# A minibinder against Enhancer of rudimentary homolog

The target is Enhancer of rudimentary homolog, from Bilateria.

Target sequence: MSHTILLVQPTKRPEGRTYTDYESVNGCMEGVCKLYEEHWKRMNPNSPSITYNISQLCDFIDDVADLSCFVYQADTQTYQPYNKDWIKEKIDMLLC

Starting binder sequence: QFYNTLESFKKLIRKYLPPLKASLKFFEEIHKKYPEDEDYKNMFGWVELIKEVIEEIEEEEEEN

This is the structural model for those sequences.
């Protein structure tokens, strides 16, 4: 279990920066997927369901101005930062 | 839940303060080695924010 802090800047404006945390990396990756689902629902309010497409999720992540996470490392008792590309890789591993 | 206030971010940082403080030393070393690396640019913005919050927390503790 690695405590994970997710940091989101939706647009180029730093005023929009938000954060949350999770008990694990997989929990954080599921949280990113949930962000996409909530975005999709706002754009498609009349649609009865969402079908996951990894390409559409990756496009969403690419369009976010910044998406980063800090993952706790028990062996060093420090947090390690990871960027969008790392997050996309972990989500791909989780879904595939 | 996502938090967008300084007070709520401060609560999160305070909860995990020791490992975050230790991490700042490491991030500063990375910044010195790679000051213009685009991959680290946005991460240093987050590091700077966390540093400011930690300084605020520590100032409050010194006043007590």
């Amino acid at each position: 279990m690695s405590h994970t802090i997710l940091l989101v800047q939706p647009t180029k404006r730093p005023e929009g920066r938000t954060y949350t945390d999770y008990e694990s990396v997989n929990g954080c990756m599921e949280g990113v997927c949930k962000l996409y689902e909530e975005h999709w629902k706002r754009m498609n309010p009349n649609s009865p369901s969402i079908t996951y497409n990894i390409s559409q999720l990756c496009d969403f992540i690419d369009d976010v101005a910044d998406l980063s996470c800090f993952v706790y490392q028990a062996d060093t008792q420090t947090y390690q930062p990871y960027n969008k590309d790392w997050i996309k890789e972990k989500i791909d591993m989780l879904l595939c | 839940q996502f938090y967008n206030t300084l007070e709520s971010f401060k609560k999160l940082i305070r909860k995990y303060l020791p490992p975050l403080k230790a991490s700042l030393k490491f991030f500063e070393e990375i910044h010195k080695k790679y000051p213009e690396d685009e991959d680290y640019k946005n991460m240093f913005g987050w590091v700077e924010l966390i540093k400011e919050v930690i300084e605020e927390i520590e100032e409050e503790e010194e006043e007590n």

All the structures and binding effects described here are predicted by computation, and none has been measured.

## The helix edges and the N-terminal loop

Adding N42G to the binder is predicted to make binding tighter. In helix 2, N42 rests against the target's D66, whereas glycine only grazes it. Elsewhere, the backbone of binder Y3 gains a hydrogen bond to target T18, and binder F26 settles against target Q80 and P81, although some packing on target Y79 and V8 is lost. Removing the side chain may let the helices seat more comfortably. This mutant becomes the parent sequence.

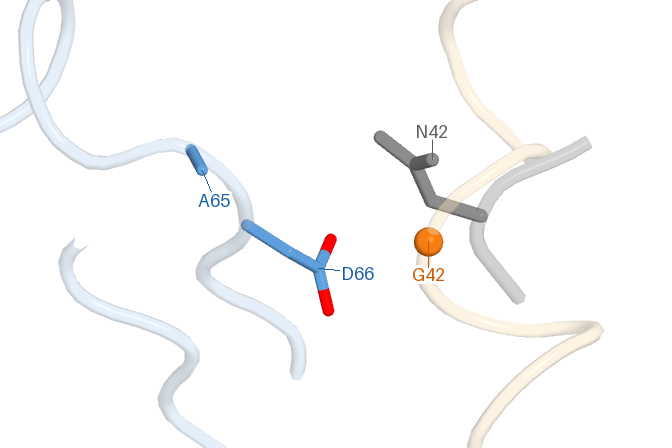
N42G beside target A65 and D66, with the old side chain in gray, the new one in orange and the target's residues in blue. Only one of the repeated predictions is pictured each time, with dashes for its possible hydrogen bonds; the text goes by what most predictions agree on, which may be fewer bonds.

Introducing Y16K is expected to lower binding to the target. Binder Y16, in helix 1, lies against the target's H3 and hydrogen bonds to it. Lysine still touches H3 and also reaches target Y79, but bonds to neither. Losing a polar link with nothing in its place probably accounts for the cost, and the swap is dropped.

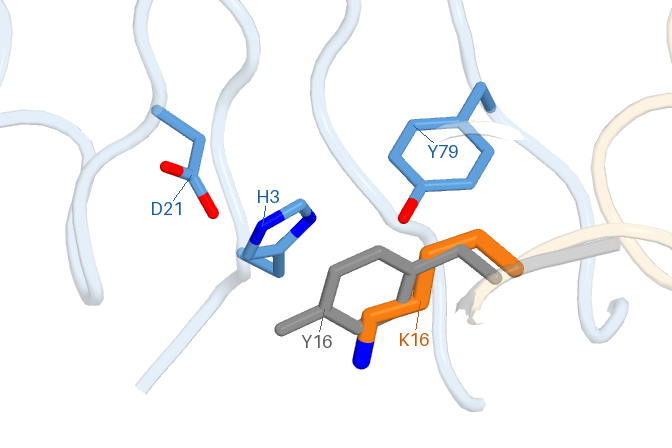
Y16K with target H3, D21 and Y79.

Under F2L, predicted affinity for the target goes down. From the binder's N-terminal loop, F2 fits among the target's L6, T18, Y19, T20 and L35. Leucine keeps most of these neighbors but falls short of L6, and the backbone of binder Y3 loses its hydrogen bond to T18. The smaller side chain seems to underfill the pocket, so phenylalanine stays.

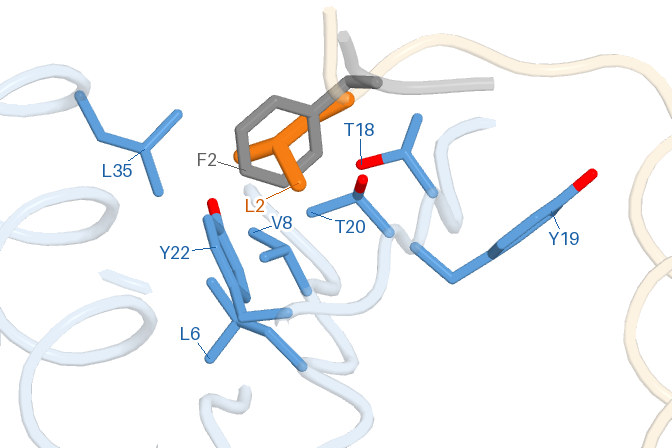
F2L among target L6, T18, Y19, T20 and L35.

Swap in G42D and the binder is modelled as weaker than the parent sequence. Where glycine leaves room beside the target's D66, aspartate puts a negative charge next to another. Binder F26 also loses its hold on target Q80 and P81. Charge repulsion is a likely cause, perhaps together with crowding, since even the neutral asparagine fares worse than glycine here. G42 is retained.

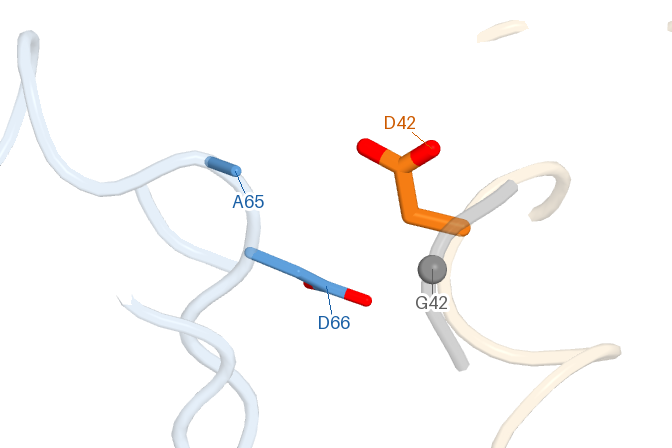
G42D next to target A65 and D66.

Adding Y16R should make no difference to predicted binding. Arginine gives up the tyrosine's hydrogen bond to target H3, but stays in contact with that residue and forms a new bond to target Y79. This exchange may be why arginine is tolerated where lysine, with the same charge, is not. With no gain, the parent sequence is unchanged.

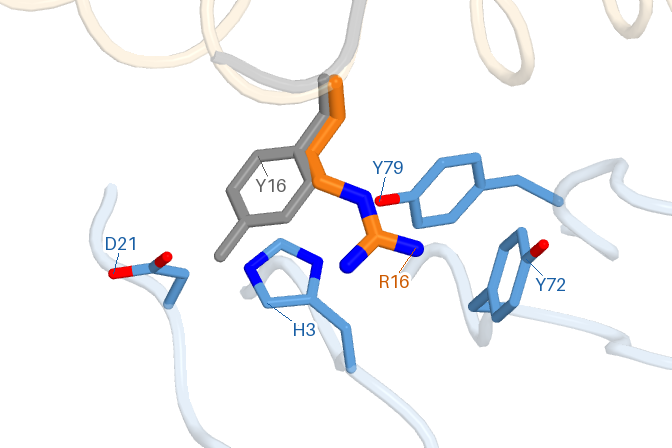
Y16R with target H3, D21, Y72 and Y79.

## The hydrophobic faces of the helices

Introducing W46Y is predicted to lower binding. Binder W46 projects from helix 2 onto the target's L7, R17 and T18. Tyrosine keeps L7 and R17, trades T18 for F70, and hydrogen bonds to the backbone of target Q9. Meanwhile, binder S8 and L12 lose contacts with target Y19. The broad indole ring apparently supports the interface better than a smaller ring with an added hydrogen bond, and W46 stays.

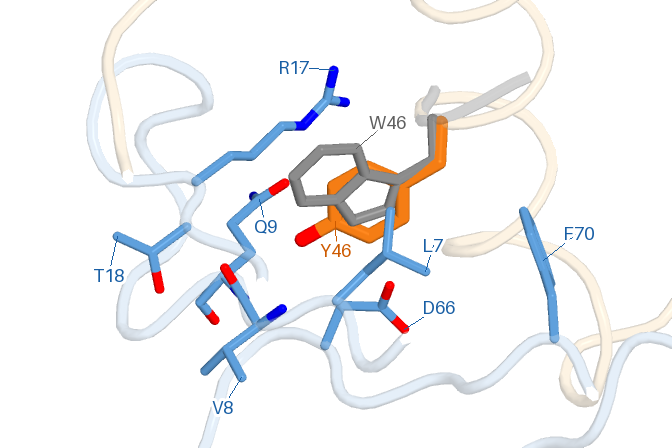
W46Y amid target L7, Q9, R17, T18 and F70.

Under F27Y, computed affinity goes down. Binder F27, in helix 1, spans the target's F70 and P81, while tyrosine touches only P81. Hydrogen bonds from binder S8 and F9 to target Y19 also disappear, well along the helix. The added hydroxyl may fit poorly on this nonpolar patch and shift the helix as a whole. The mutant is set aside.

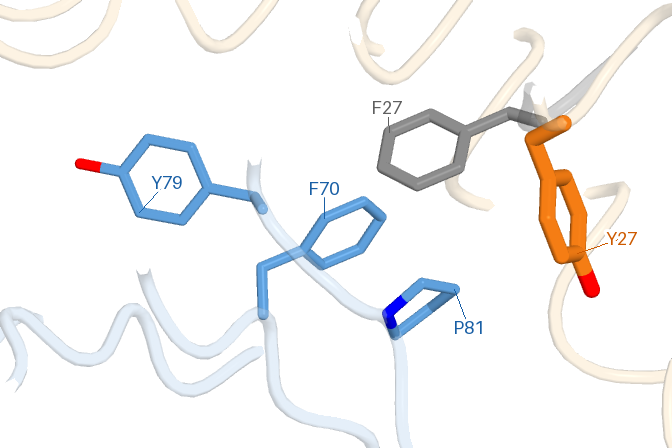
F27Y facing target F70, Y79 and P81.

Swap in L12I and the binder ends up weaker in the prediction. In helix 1, L12 nestles against the target's I5, Y19 and D21. Isoleucine keeps I5 and D21 but meets T20 instead of Y19. The binder's N-terminal loop loosens too, as Q1 loses its backbone hydrogen bond to target T20 and F2 leaves target L6 and T18. Branching closer to the backbone probably gives the wrong shape for this spot, so leucine remains.

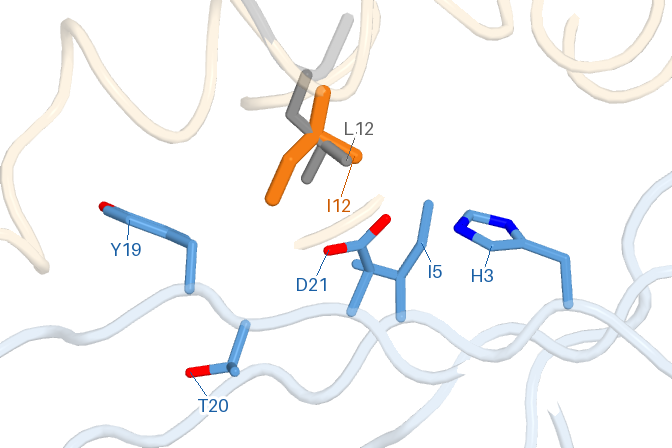
L12I against target I5, Y19, T20 and D21.

Adding F27M is expected to make binding weaker. Methionine reaches target F70 and P81 just as phenylalanine does, so its own contacts do not explain the result, although neighboring binder F26 slips off target Q80 and P81. A flexible chain may be a poor substitute for a flat, rigid ring against these two ring-shaped residues. The swap is not kept.

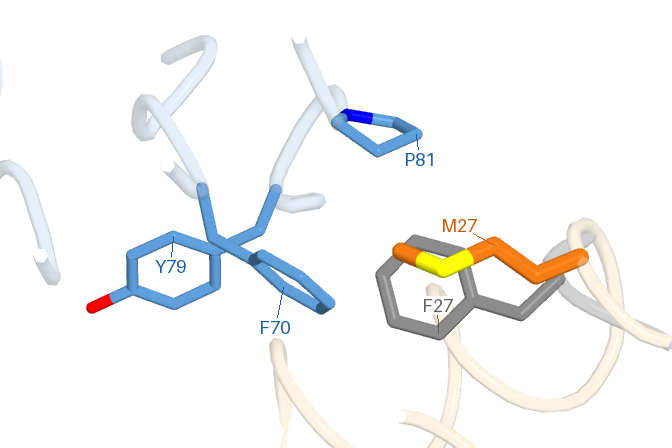
F27M facing target F70, Y79 and P81.

## The rim and the target's strand around Y79

Introducing G45S is predicted to leave binding to the target intact. Binder G45, in helix 2, has only a glancing contact with the target's R17, and serine turns this into a hydrogen bond without other changes. Such a bond at the rim probably competes with water and yields little net benefit. The parent sequence keeps its glycine.

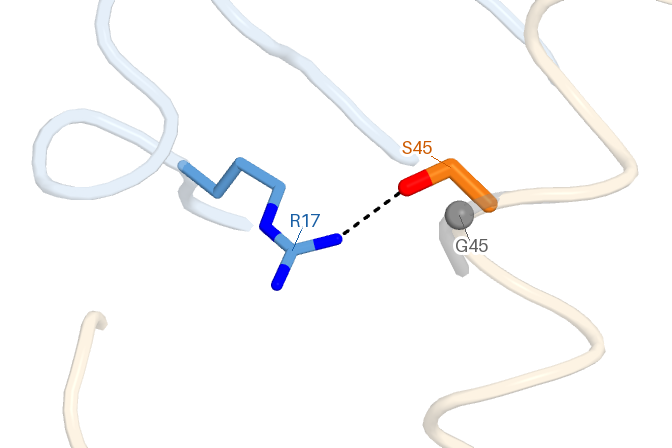
G45S beside target R17.

Under P19K, modelled affinity for the target goes down. Binder P19, in helix 1, sits against the target's Y72 and Y79, and lysine touches the same pair. Farther along, binder F26 loses target Q80 and P81. The local contacts leave the cause unclear, though compact, nonpolar proline may suit the aromatic rings better or help shape the helix. Proline is retained.

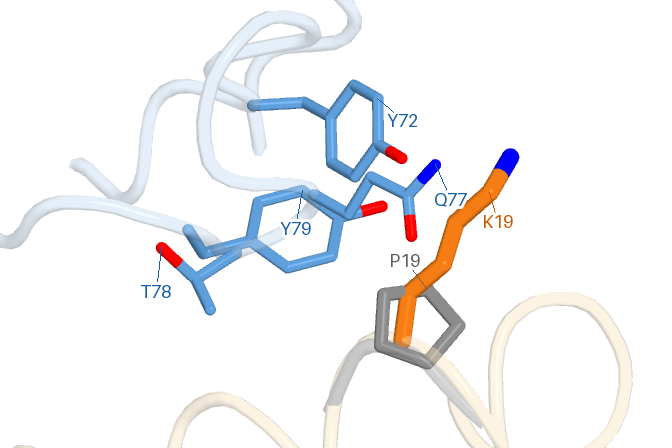
P19K with target Y72, Q77, T78 and Y79.

Swap in F27V and the binder is predicted to end up weaker. Valine keeps the contact with target P81 but no longer reaches F70. Binder S8 also loses its hydrogen bonding to target Y19, and binder Y3 its packing there. A short, branched side chain seems unable to cover the surface that the phenyl ring does, and the mutant is discarded.

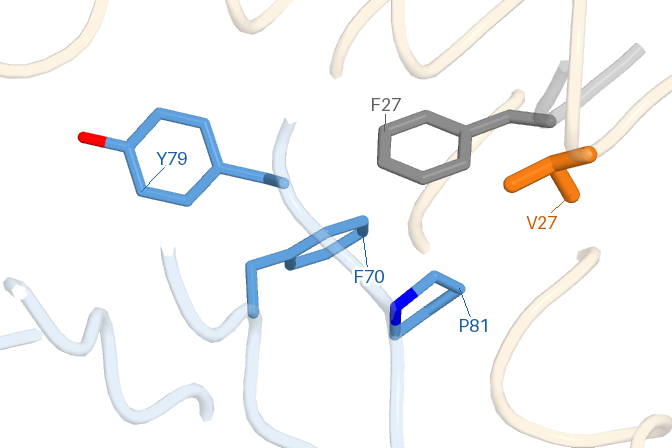
F27V facing target F70, Y79 and P81.

Adding Y16H should leave predicted binding no different. Histidine preserves both the packing and the hydrogen bond with the target's H3, and also touches target Y79. Taken with lysine and arginine, this suggests that binder position 16 accepts a flat side chain able to hydrogen bond to one of these neighbors. The parent sequence keeps Y16.

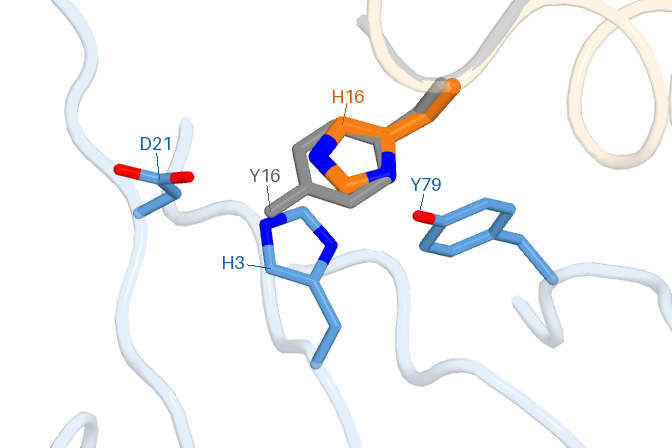
Y16H with target H3, D21 and Y79.

Introducing F26Q is predicted to raise binding to the target. Binder F26, in helix 1, leans on the target's Q80 and P81. Glutamine instead hydrogen bonds to Q80, and binder I30, one turn along, now makes contact with P81. The gain plausibly comes from giving polar Q80 a polar partner while another hydrophobic side chain covers the proline. This mutant, carrying N42G and F26Q, becomes the parent sequence.

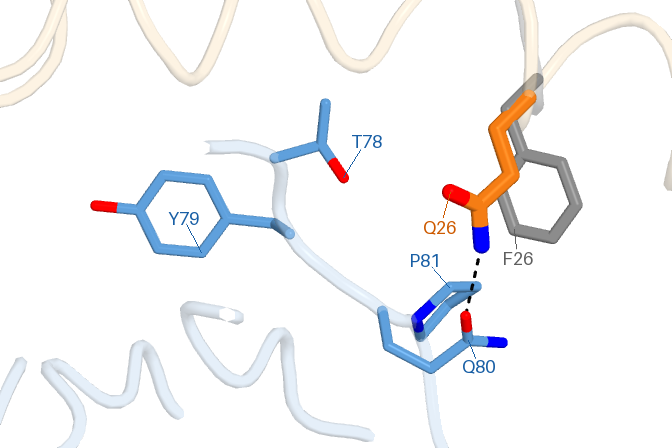
F26Q alongside target T78, Y79, Q80 and P81.

Under G45I, predicted affinity holds steady. Despite its bulk, isoleucine merely brushes the target's R17, as glycine does, and the other contacts are unchanged. Since serine is also neutral, this helix 2 position probably has room to spare and contributes little. The swap is not carried forward.

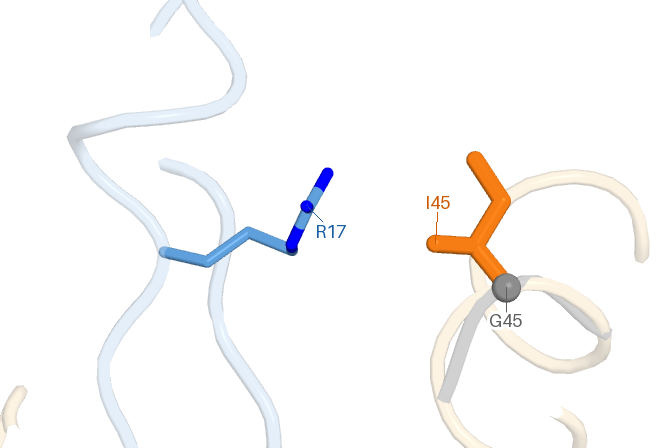
G45I beside target R17.

## The helix pair and the surface around target Y19

Swap in F27L and the binder is expected to be weaker than the parent sequence. Leucine holds target P81 but loses F70, while binder S8 loses its hydrogen bonding to target Y19 and binder L12 leaves target I5. As with methionine and valine, hydrophobicity alone appears insufficient without the shape of the phenyl ring. F27 stays.

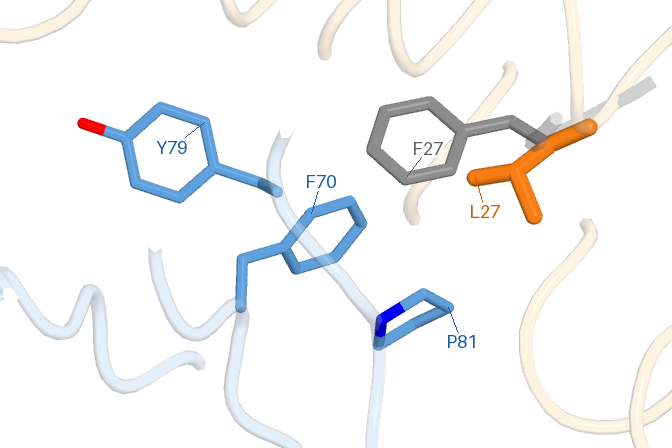
F27L facing target F70, Y79 and P81.

Adding V53I makes no difference to computed binding. Neither valine nor isoleucine at this helix 2 position has a lasting contact with the target. Elsewhere, binder F9 gains target L7 and binder S23 gains packing on target Y79, while binder W46 loses target Y19. A conservative swap away from the interface seems to matter little, and valine is kept.

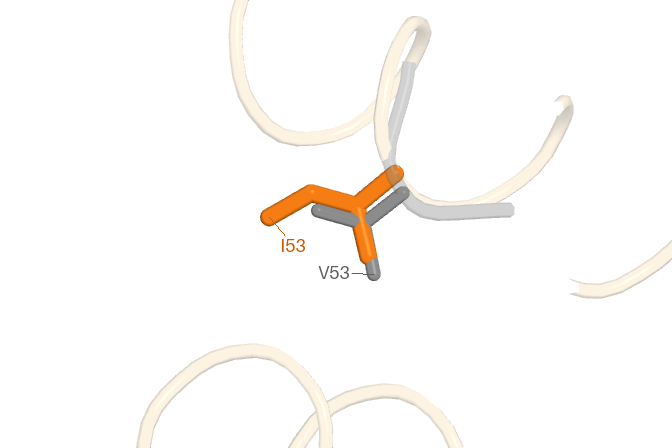
V53I, with no target residue close enough to be drawn.

Introducing S8Y is predicted to lower binding sharply. Binder S8, early in helix 1, hydrogen bonds to the target's Y19 through its backbone and its side chain. Tyrosine replaces this with packing against Y19 and a hydrogen bond to target D21. The N-terminal loop suffers as well, with binder Q1 losing its bond to target T20 and binder F2 losing target T18 and Y19. The large ring probably pries apart a close fit, and the swap is dropped.

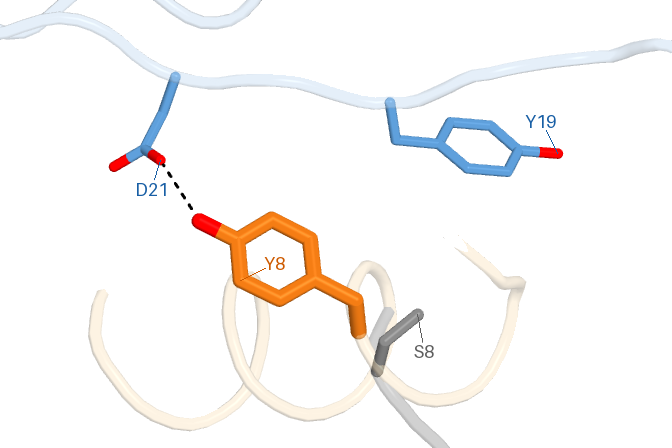
S8Y with target Y19 and D21.

Under F2Y, modelled affinity for the target goes down. Of the pocket that binder F2 occupies, formed by target L6, T18, Y19, T20 and L35, tyrosine retains only T18. The backbones of binder Y3 and S8 also lose their hydrogen bonds to target T18 and Y19, respectively. The hydroxyl is probably too polar or too long for a pocket that leucine seems to underfill. The parent sequence stands.

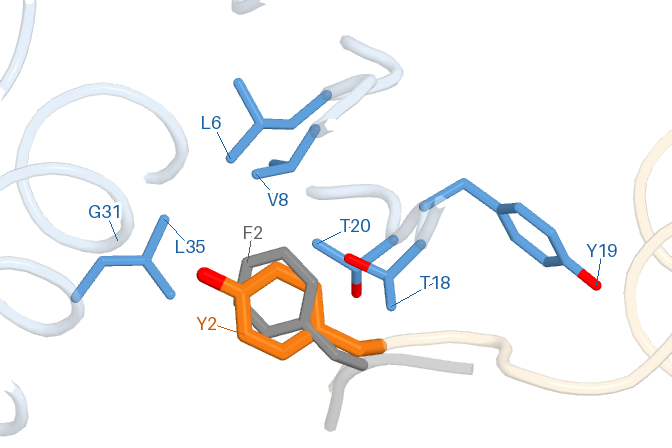
F2Y among target L6, T18, Y19, T20 and L35.

## The whole interface

The best design combines N42G and F26Q. It is predicted to bind far better than the starting binder, and its interface is modelled with confidence.

Final binder sequence: QFYNTLESFKKLIRKYLPPLKASLKQFEEIHKKYPEDEDYKGMFGWVELIKEVIEEIEEEEEEN

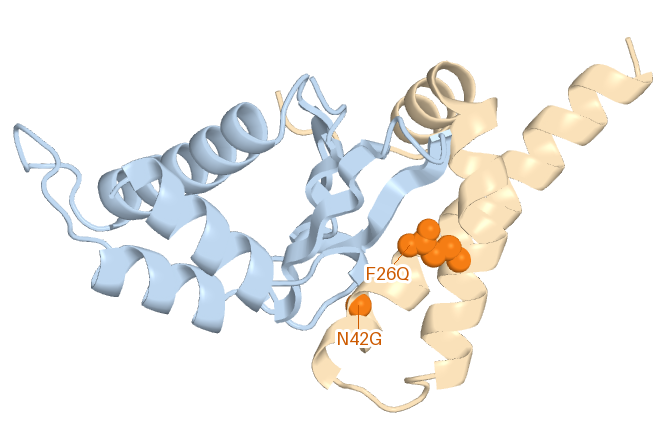
The final complex, with the target in pale blue, the binder in pale orange and the side chains that differ from the start as orange spheres.

The predictions favor a binder that holds closely to the target's strand from T18 to D21. Binder Q1 and Y3 hydrogen bond to it through their backbones, and phenylalanine at position 2 fills the pocket by target L6 and L35. Binder S8, F9 and L12 gather around target Y19, where a small hydrogen-bonding serine at 8 and leucine at 12 are preferred. Bulk at 8 carries the largest predicted penalty.

On the neighboring hydrophobic surface, the predictions favor tryptophan at binder position 46 against target L7 and R17, phenylalanine at 27 across target F70 and P81, and proline at 19 against target Y72 and Y79. Binder I30, M43 and I50 add further nonpolar cover. At the edges, glutamine at 26 suits target Q80, and glycine at 42 leaves room for target D66. Position 16 accepts tyrosine, histidine or arginine, while 45 and 53 tolerate the swaps tried.

The changes to avoid, by these predictions, are a hydroxyl on the rings at binder positions 2 and 27, smaller or non-aromatic side chains at 2, 27 and 46, isoleucine at 12, lysine at 16 or 19, and a negative charge facing the target's D66.